The target was macrophage mannose receptor 1-like, from Amphibalanus amphitrite.

Target sequence: MDARDFRETNKEIRHTSSLRAALSACPGGAGWVETAAGVCHLSLTQTFPPMTADDALVLCGDFEPAATLPEIYSYRDELTLEELSGGADSVWLGLWRFSNNTDFLWPSGDPVTYTNWAAGEPAFGDDECVLMEGADGGWKVASCADSSASVICYLRV

Starting nanobody, numbered sequentially along the chain: QVQLAETGGGLVQPGGARTLSCAASESLSNIFIMGWYRQAPGKPRELVAEITKGGTTTYGDSLKGRFTISRDNAANTVNLQMNNLAPEDTALYYCNAKKQIGFSLDEYWGQGTQVTVSS

Co-folded model of the target and the binder:
């Protein structure tokens, strides 16, 4: 049965959730969920305490070598991440800057097309990492090594 | 360590075109930014063009519209198409690669290839 036939049958069968799980490209185990086509998240906000961005990146790589911190390209992506945060005060994003200027980068290298900076952000200074505040508090720069936030891991498949 | 090999340099007449190519020793998917810099005698190295693994391009201020950078993932190369060359474009052109390690970039350079635009 080729993948095209499988997809057509899925639209007609009431067991679509099982078949979607069987067709998911996301890693099995650990709690990875497919949140958009080819995009997987693993929420660790309820299983690990807040940690530095440096430690968060290591932790995500321990679950999957290609995993990074979340990328956001739309308001819908932001809502997805807010849901996955489970009420955490803040979560790390994959957005970062090479220096203390305003040139921010996603780990994928894809363009930064959507932002939700909190008032006064991104602040000038040495802080190179970015966290998302809970309760739609917006994004703020923070120290990769010294600030803490909750962890959600991100994987493209 | 990423090793970079430039080809395509040489002499060209004003108004001419040339393509530079840079081959990388690892898959381009492992390299966050690939690009070209140039250095004319007595001047600092300056950015010509960069392309991220996601395809976002950046060009030096004085070069817009004449130069195009592209990635060829199948050939594992990054190419610089240079059009309408002028004597001011005479320089040693260096391939550059930036790998992301944590929240920093490690930088690697090729040996350079000379482009000379003569009247």
């Amino acid at each position: 049965m080729d993948a095209r036939d499988f997809r057509e049958t899925n639209k007609e069968i009431r067991h679509t959730s099982s078949l979607r799980a069987a067709l998911s490209a996301c890693p099995g185990g650990a709690g990875w969920v497919e949140t958009a086509a080819g995009v997987c998240h693993l929420s660790l906000t309820q299983t690990f305490p807040p940690m530095t961005a440096d430690d968060a990146l290591v932790l995500c790589g321990d679950f999957e070598p290609a995993a990074t911190l979340p990328e956001i390209y739309s308001y819908r992506d932001e809502l997805t991440l807010e849901e996955l945060s489970g009420g955490a005060d803040s979560v790390w994003l994959g957005l970062w800057r090479f220096s203390n200027n305003t040139d921010f980068l996603w780990p994928s290298g894809d363009p930064v097309t959507y932002t939700n900076w909190a008032a006064g952000e991104p602040a000038f200074g040495d802080d190179e990492c970015v966290l998302m505040e809970g309760a739609d508090g917006g994004w703020k720069v923070a120290s990769c090594a010294d600030s803490s936030a909750s962890v959600i891991c991100y994987l493209r498949v | 360590q990423v090793q970079l090999a430039e080809t395509g340099g040489g002499l060209v007449q004003p108004g001419g075109a040339r393509t530079l190519s840079c081959a990388a020793s690892e898959s381009l998917s492992n390299i966050f930014i690939m690009g070209w810099y140039r250095q004319a005698p007595g001047k600092p190295r300056e950015l010509v063009a960069e392309i991220t693994k996601g395809g976002t391009t950046t060009y030096g201020d004085s070069l817009k519209g004449r130069f195009t950078i592209s990635r060829d993932n199948a050939a594992n190369t990054v190419n610089l198409q240079m059009n309408n060359l002028a004597p001011e474009d005479t320089a040693l052109y260096y391939c550059n690669a930036k790998k992301q390690i944590g929240f920093s970039l490690d930088e690697y350079w090729g040996q350079g290839t000379q482009v000379t635009v003569s009247s």

All structures and binding effects were predicted by computation, and none was measured.

## Variant 1: positions 32 and 52

With phenylalanine 32 to tyrosine and threonine 52 to serine, the binder engaged the target more strongly in the prediction than the starting design did. In CDR1, Phe32 had rested against the target's loop at Leu105, Trp106, Pro107 and Gly109. Tyrosine kept most of this packing and added a hydrogen bond to the Trp106 backbone. In CDR2, Ser52 still lay against target Gly109 but lost threonine's hydrogen bond to its backbone. Both mutations were carried forward as the current lead.

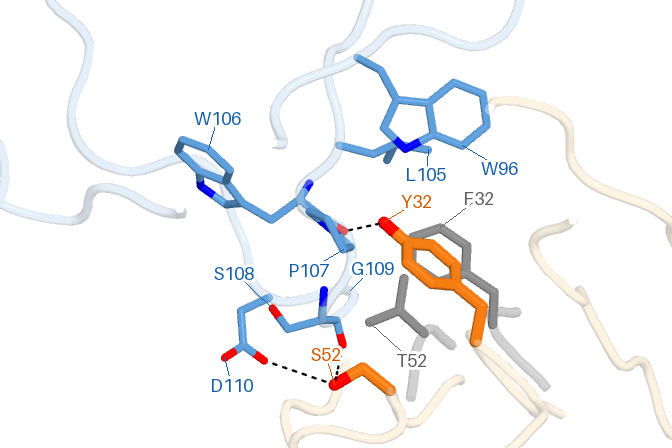
Phenylalanine 32 to tyrosine and threonine 52 to serine beside target Leu105 to Asp110, with old side chains gray, new ones orange and target residues blue. Dashes in these pictures mark polar contacts in a single prediction; the description keeps to bonds found in a majority of the models.

## Variant 2: position 103

With phenylalanine 103 to arginine, the binder was expected to bind far less avidly. This CDR3 ring had nestled among target Ala53, Asp54, Leu57, Trp96, Cys129 and Cys144, and the variant could not be placed reliably. In this background, a flexible, charged side chain apparently could not replace that largely nonpolar packing.

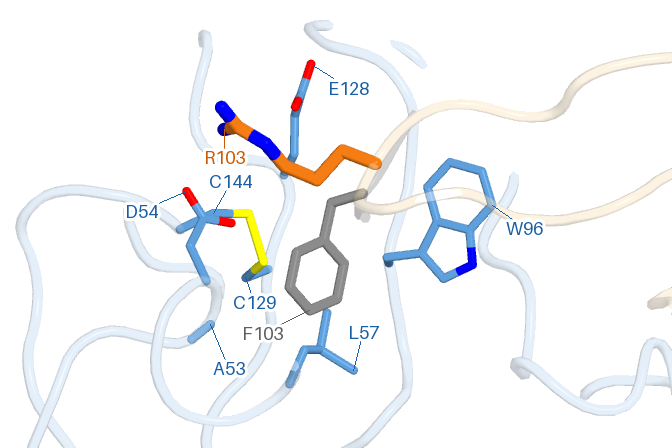
Phenylalanine 103 to arginine, with target Asp54, Leu57, Trp96 and Glu128.

## Variant 3: position 53

For predicted binding, lysine 53 to leucine was harmful. The CDR2 lysine had only grazed target Pro107 and Ser108, and the variant's pose was uncertain, so the contacts did not explain the loss.

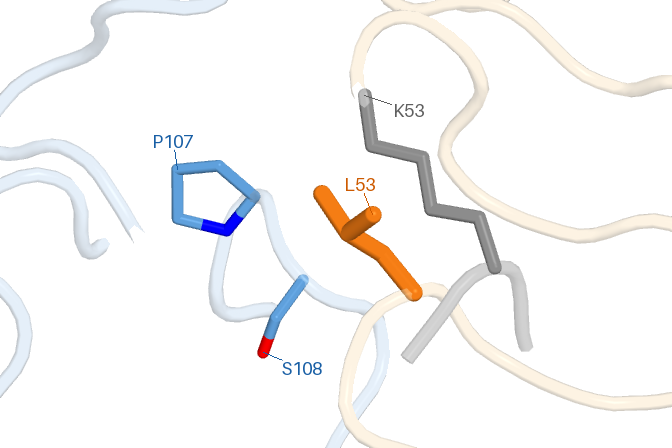
Lysine 53 to leucine, with target Pro107 and Ser108.

## Variant 4: positions 56, 102 and 104

After threonine 56 to arginine, glycine 102 to arginine and serine 104 to threonine, modelled binding fell far below that of the current lead. The original residues had made only glancing contacts: Thr56 with target Asp110 and Pro111, Gly102 with Leu57, and Ser104 with Trp96. No dependable pose emerged, and no single mutation could be blamed.

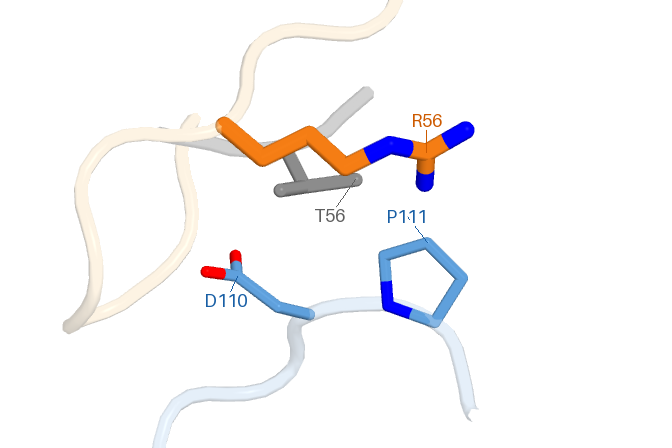
Threonine 56 to arginine, with target Asp110 and Pro111.

## Variant 5: positions 32, 54 and 103

Checked in silico, tyrosine 32 to phenylalanine, glycine 54 to alanine and phenylalanine 103 to leucine looked like a major downgrade. Together they removed the hydroxyl bonded to target Trp106, altered a glycine whose backbone bonded to target Ser108, and shrank the side chain against target Leu57 and Trp96. Any of these might have mattered, and the binding mode was left unresolved.

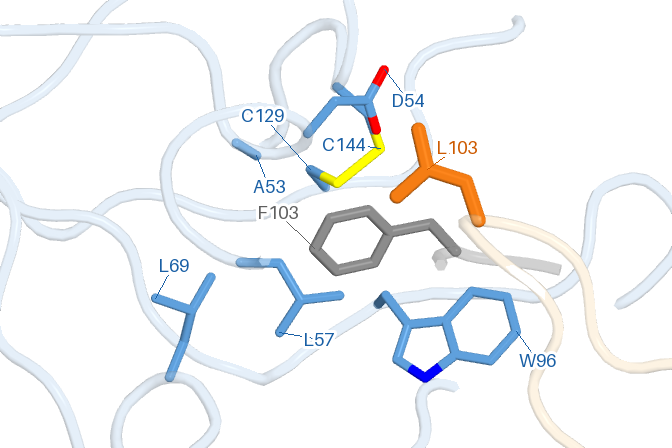
Phenylalanine 103 to leucine, laid onto the earlier design's pose, with target Leu57, Trp96, Cys129 and Cys144.

## Variant 6: position 100

Between glutamine 100 to tryptophan and the current lead, the predicted advantage went heavily to the lead. Gln100, in CDR3, had leaned on target Trp96, and the variant found no convincing pose. Perhaps the bulky indole lacked room in the interface as it then stood.

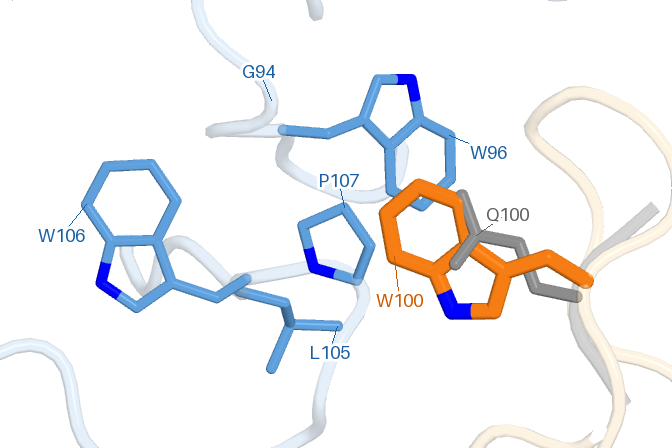
Glutamine 100 to tryptophan, with target Trp96, Leu105, Trp106 and Pro107.

## Variant 7: position 32

The tyrosine 32 to phenylalanine variant was predicted to engage the target less strongly than the current lead. Its pose was uncertain, but the only chemical difference was the hydroxyl that had bonded to the target's Trp106 backbone. If a ring occupied this position, that bond seemed to help.

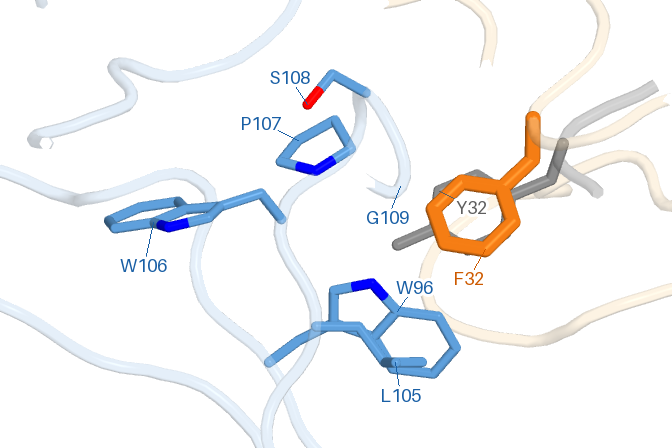
Tyrosine 32 to phenylalanine, with target Trp96 and Leu105 to Gly109.

## Variant 8: position 32

With tyrosine 32 to alanine, the binder was expected to bind far more avidly. Alanine gave up the ring's packing and hydrogen bond, merely brushing target Pro107, Ser108 and Gly109. Other binder residues gained, however: Ile33 packed against target Gly109, the Lys53 backbone bonded to that of Ser108, and Gln100 formed a hydrogen bond to Trp96. The ring had probably kept its neighbours from settling onto the target, a cost its hydroxyl only partly repaid. This variant became the current lead.

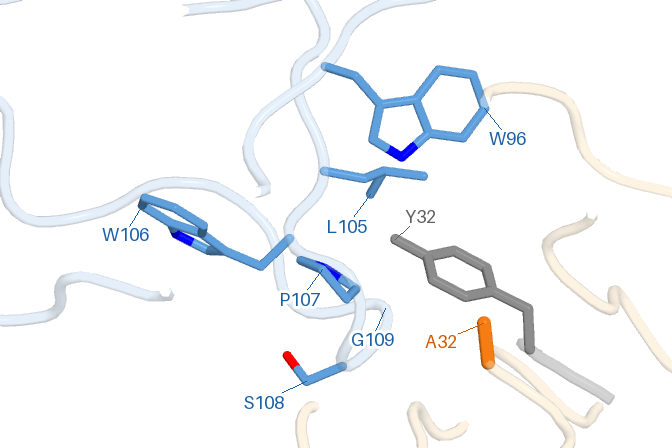
Tyrosine 32 to alanine, with target Trp96 and Leu105 to Gly109.

## Variant 9: position 55

For computed binding, glycine 55 to methionine was essentially inconsequential. Either CDR2 residue only skimmed target Asp110, suggesting that the added side chain found little to grip. The lead kept its glycine.

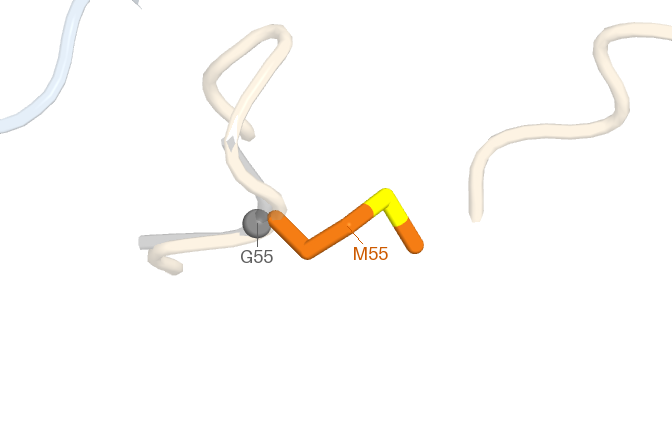
Glycine 55 to methionine, with no target residue close enough to be drawn.

## Variant 10: positions 53, 54 and 56

After lysine 53 to leucine, glycine 54 to serine and threonine 56 to arginine, modelled binding moved downward. Leu53 preserved lysine's contacts with target Ser108, while Ser54 exchanged a backbone bond to Ser108 for a hydrogen bond to target Asp110. Thr56 had bonded to Asp110 and packed against target Pro111, whereas arginine simply lay against Asp110, forming no salt bridge. Binder Ser52 also lost its packing against target Gly109. The short hydroxyl side chain at 56 may have fitted better, although its effect was not isolated.

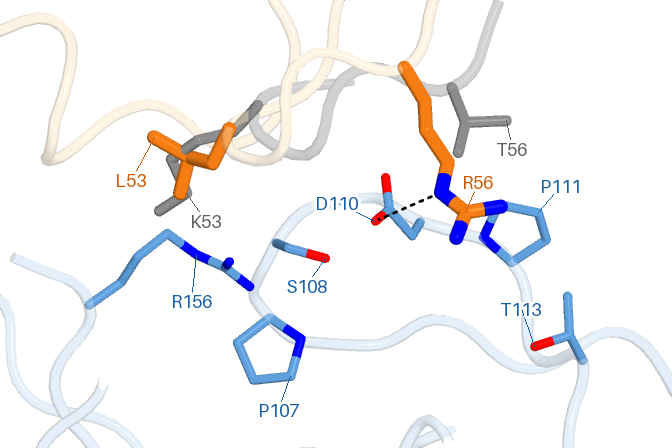
Lysine 53 to leucine and threonine 56 to arginine, with target Ser108, Asp110, Pro111 and Arg156.

## Variant 11: positions 54, 103 and 104

Tested in silico, glycine 54 to tyrosine, phenylalanine 103 to tyrosine and serine 104 to threonine amounted to a downgrade. Tyr103 retained phenylalanine's packing and added a hydrogen bond to the target's Ala53 backbone, and position 104 remained marginal beside target Trp96. Tyr54 packed against target Ser108 and Arg156 but forfeited glycine's backbone bond to Ser108. The new contacts seemingly did not pay for the added bulk or the lost bond.

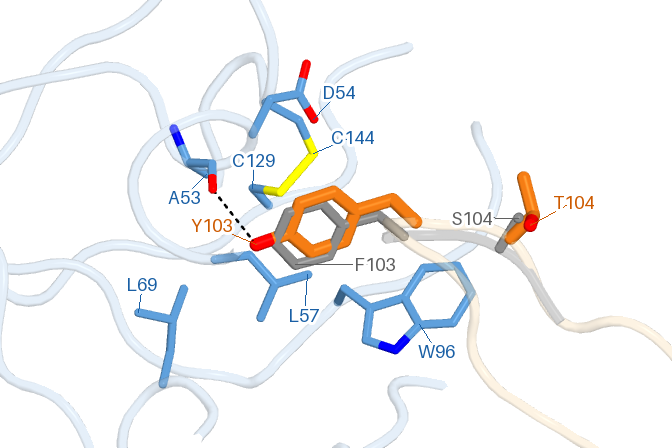
Phenylalanine 103 to tyrosine and serine 104 to threonine, with target Ala53, Asp54, Leu57 and Trp96.

## Variant 12: position 103

Between phenylalanine 103 to arginine and the current lead, now carrying Ala32, the prediction strongly favored the lead. Arginine formed salt bridges with target Asp54 and Glu128 and a backbone bond with Ser99, but kept the ring's packing only at Trp96 and Cys144. Binder Gln100 and Leu105 left target Trp96, gaining contacts with target Phe98 and Asn100, respectively, and binder Gly54 lost its bond to Ser108. The charges were well matched, but apparently at the price of displacing the surrounding interface.

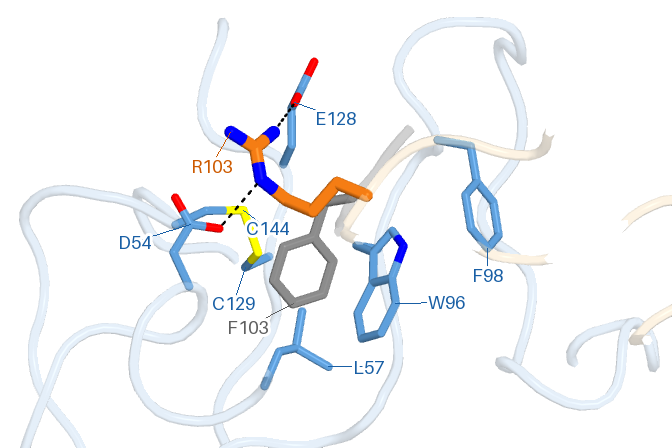
Phenylalanine 103 to arginine, with target Asp54, Trp96, Phe98 and Glu128.

## Variant 13: positions 32 and 52

The variant with alanine 32 to asparagine and serine 52 to tyrosine engaged the target far less strongly in the model. Asn32 gained a hydrogen bond to the target's Pro107 backbone. Tyr52, however, lost serine's packing and its bond to target Asp110, making only faint contact with target Leu105 and Gly109. Binder Ile33 left Gly109, and the backbones of Lys53 and Gly54 released target Ser108. Extra bulk at either position, or both, probably pushed the loops apart.

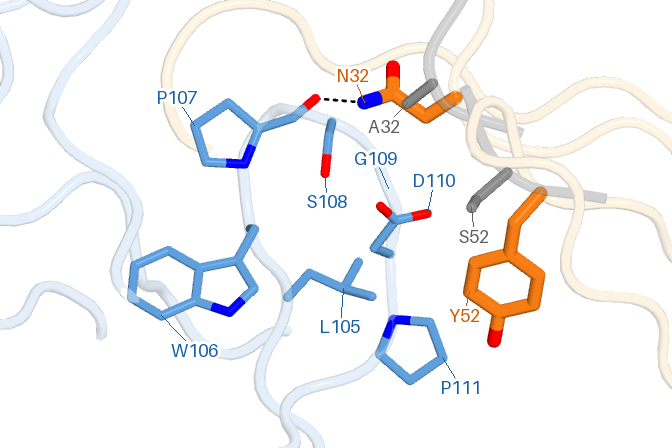
Alanine 32 to asparagine and serine 52 to tyrosine, with target Leu105 to Pro111.

## Variant 14: positions 52 and 54

With serine 52 to threonine and glycine 54 to serine, the binder was expected to bind much as before. Thr52 reproduced serine's packing against target Gly109 and Asp110 and its hydrogen bond to Asp110. Ser54 traded the backbone bond with target Ser108 for a bond to Asp110, and binder Thr56 slipped off target Pro111. Small hydroxyl side chains thus seemed tolerated here, but neither mutation was retained.

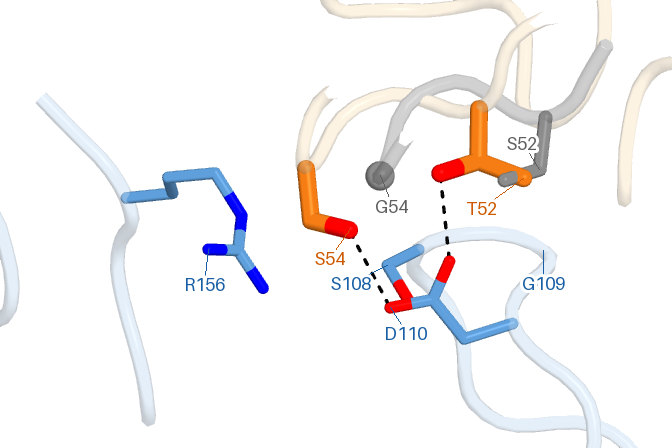
Serine 52 to threonine and glycine 54 to serine, with target Ser108, Gly109, Asp110 and Arg156.

## Variant 15: positions 52, 102 and 105

For predicted binding, serine 52 to histidine, glycine 102 to serine and leucine 105 to tyrosine were together very harmful. Binder Ser52 had bonded to target Asp110, Gly102 had lain just within reach of target Leu57, and binder Leu105 had packed against target Trp96 and Phe98. All three side chains grew, so crowding was plausible, but no trustworthy pose was available to show it.

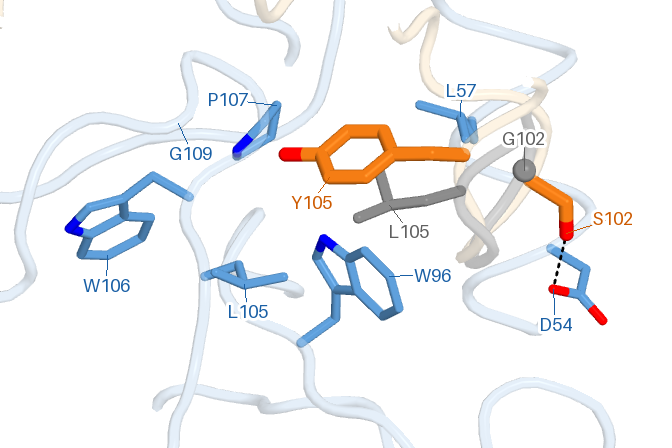
Leucine 105 to tyrosine and glycine 102 to serine, with target Asp54, Leu57 and Trp96.

## Variant 16: positions 53, 100 and 103

After lysine 53 to leucine, glutamine 100 to tryptophan and phenylalanine 103 to arginine, modelled binding moved upward, and all three were kept. Leu53 held lysine's contacts with target Ser108 and also packed against target Arg156, where a lysine's charge might be unwelcome. Trp100 gave up glutamine's hydrogen bond to target Trp96 but spread across target Trp96, Phe98, Leu105 and Pro107, bonding to the Pro107 backbone. Arg103 formed salt bridges with target Asp54 and Glu128, packed against Leu57, Trp96 and Cys144, and made a backbone hydrogen bond to Trp96. Binder Leu105 lost its packing against that tryptophan.

Each mutation had lowered predicted binding when tried alone, although Leu53 and Trp100 had been tested singly only beside Tyr32. Possibly Ala32 left room for the indole, which then anchored CDR3 so that arginine could reach the acids without disturbing CDR2. No variant separated these contributions.

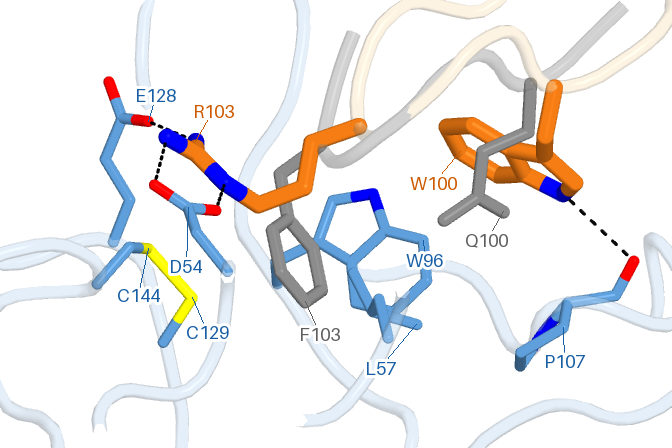
Glutamine 100 to tryptophan and phenylalanine 103 to arginine, with target Asp54, Leu57, Trp96, Pro107 and Glu128.

## What the predictions favored

The last variant was the best overall, with a confidently modelled interface and far stronger predicted binding than the start. It differed from the starting nanobody at Ala32, Ser52, Leu53, Trp100 and Arg103.

Final sequence: QVQLAETGGGLVQPGGARTLSCAASESLSNIAIMGWYRQAPGKPRELVAEISLGGTTTYGDSLKGRFTISRDNAANTVNLQMNNLAPEDTALYYCNAKKWIGRSLDEYWGQGTQVTVSS

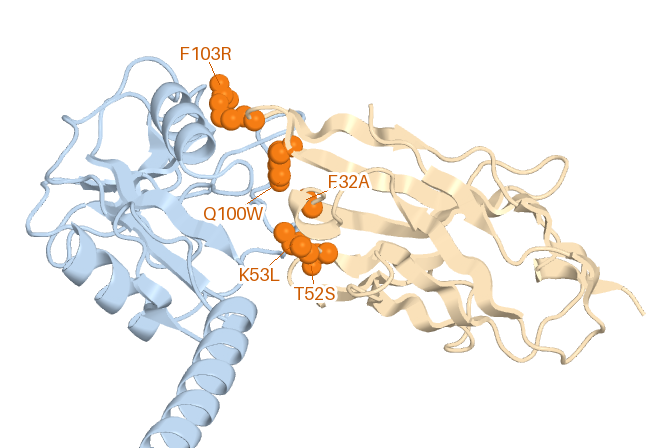
The final complex, with the target pale blue, the binder pale orange and side chains that differ from the start as orange spheres.

Along the target's loop from Pro107 to Pro111, the predictions favored a close approach by small binder residues. Alanine at 32 appeared to let Ile33 reach target Gly109 and the backbones at 53 and 54 pair with Ser108. Serine or threonine at 52 and threonine at 56 supplied hydroxyls for target Asp110.

Around target Trp96, they favored a large aromatic residue at binder position 100, together with arginine at 103 for target Asp54 and Glu128 and leucine at 53. Outside that combination, phenylalanine was the preferred residue at 103.

The choices to avoid were a ring at 32, arginine at 103 on its own and, less certainly because they were tested only in groups, bulky residues at 52, 54, 56 and 102. An added hydrogen bond or salt bridge was not enough when neighbouring contacts were lost.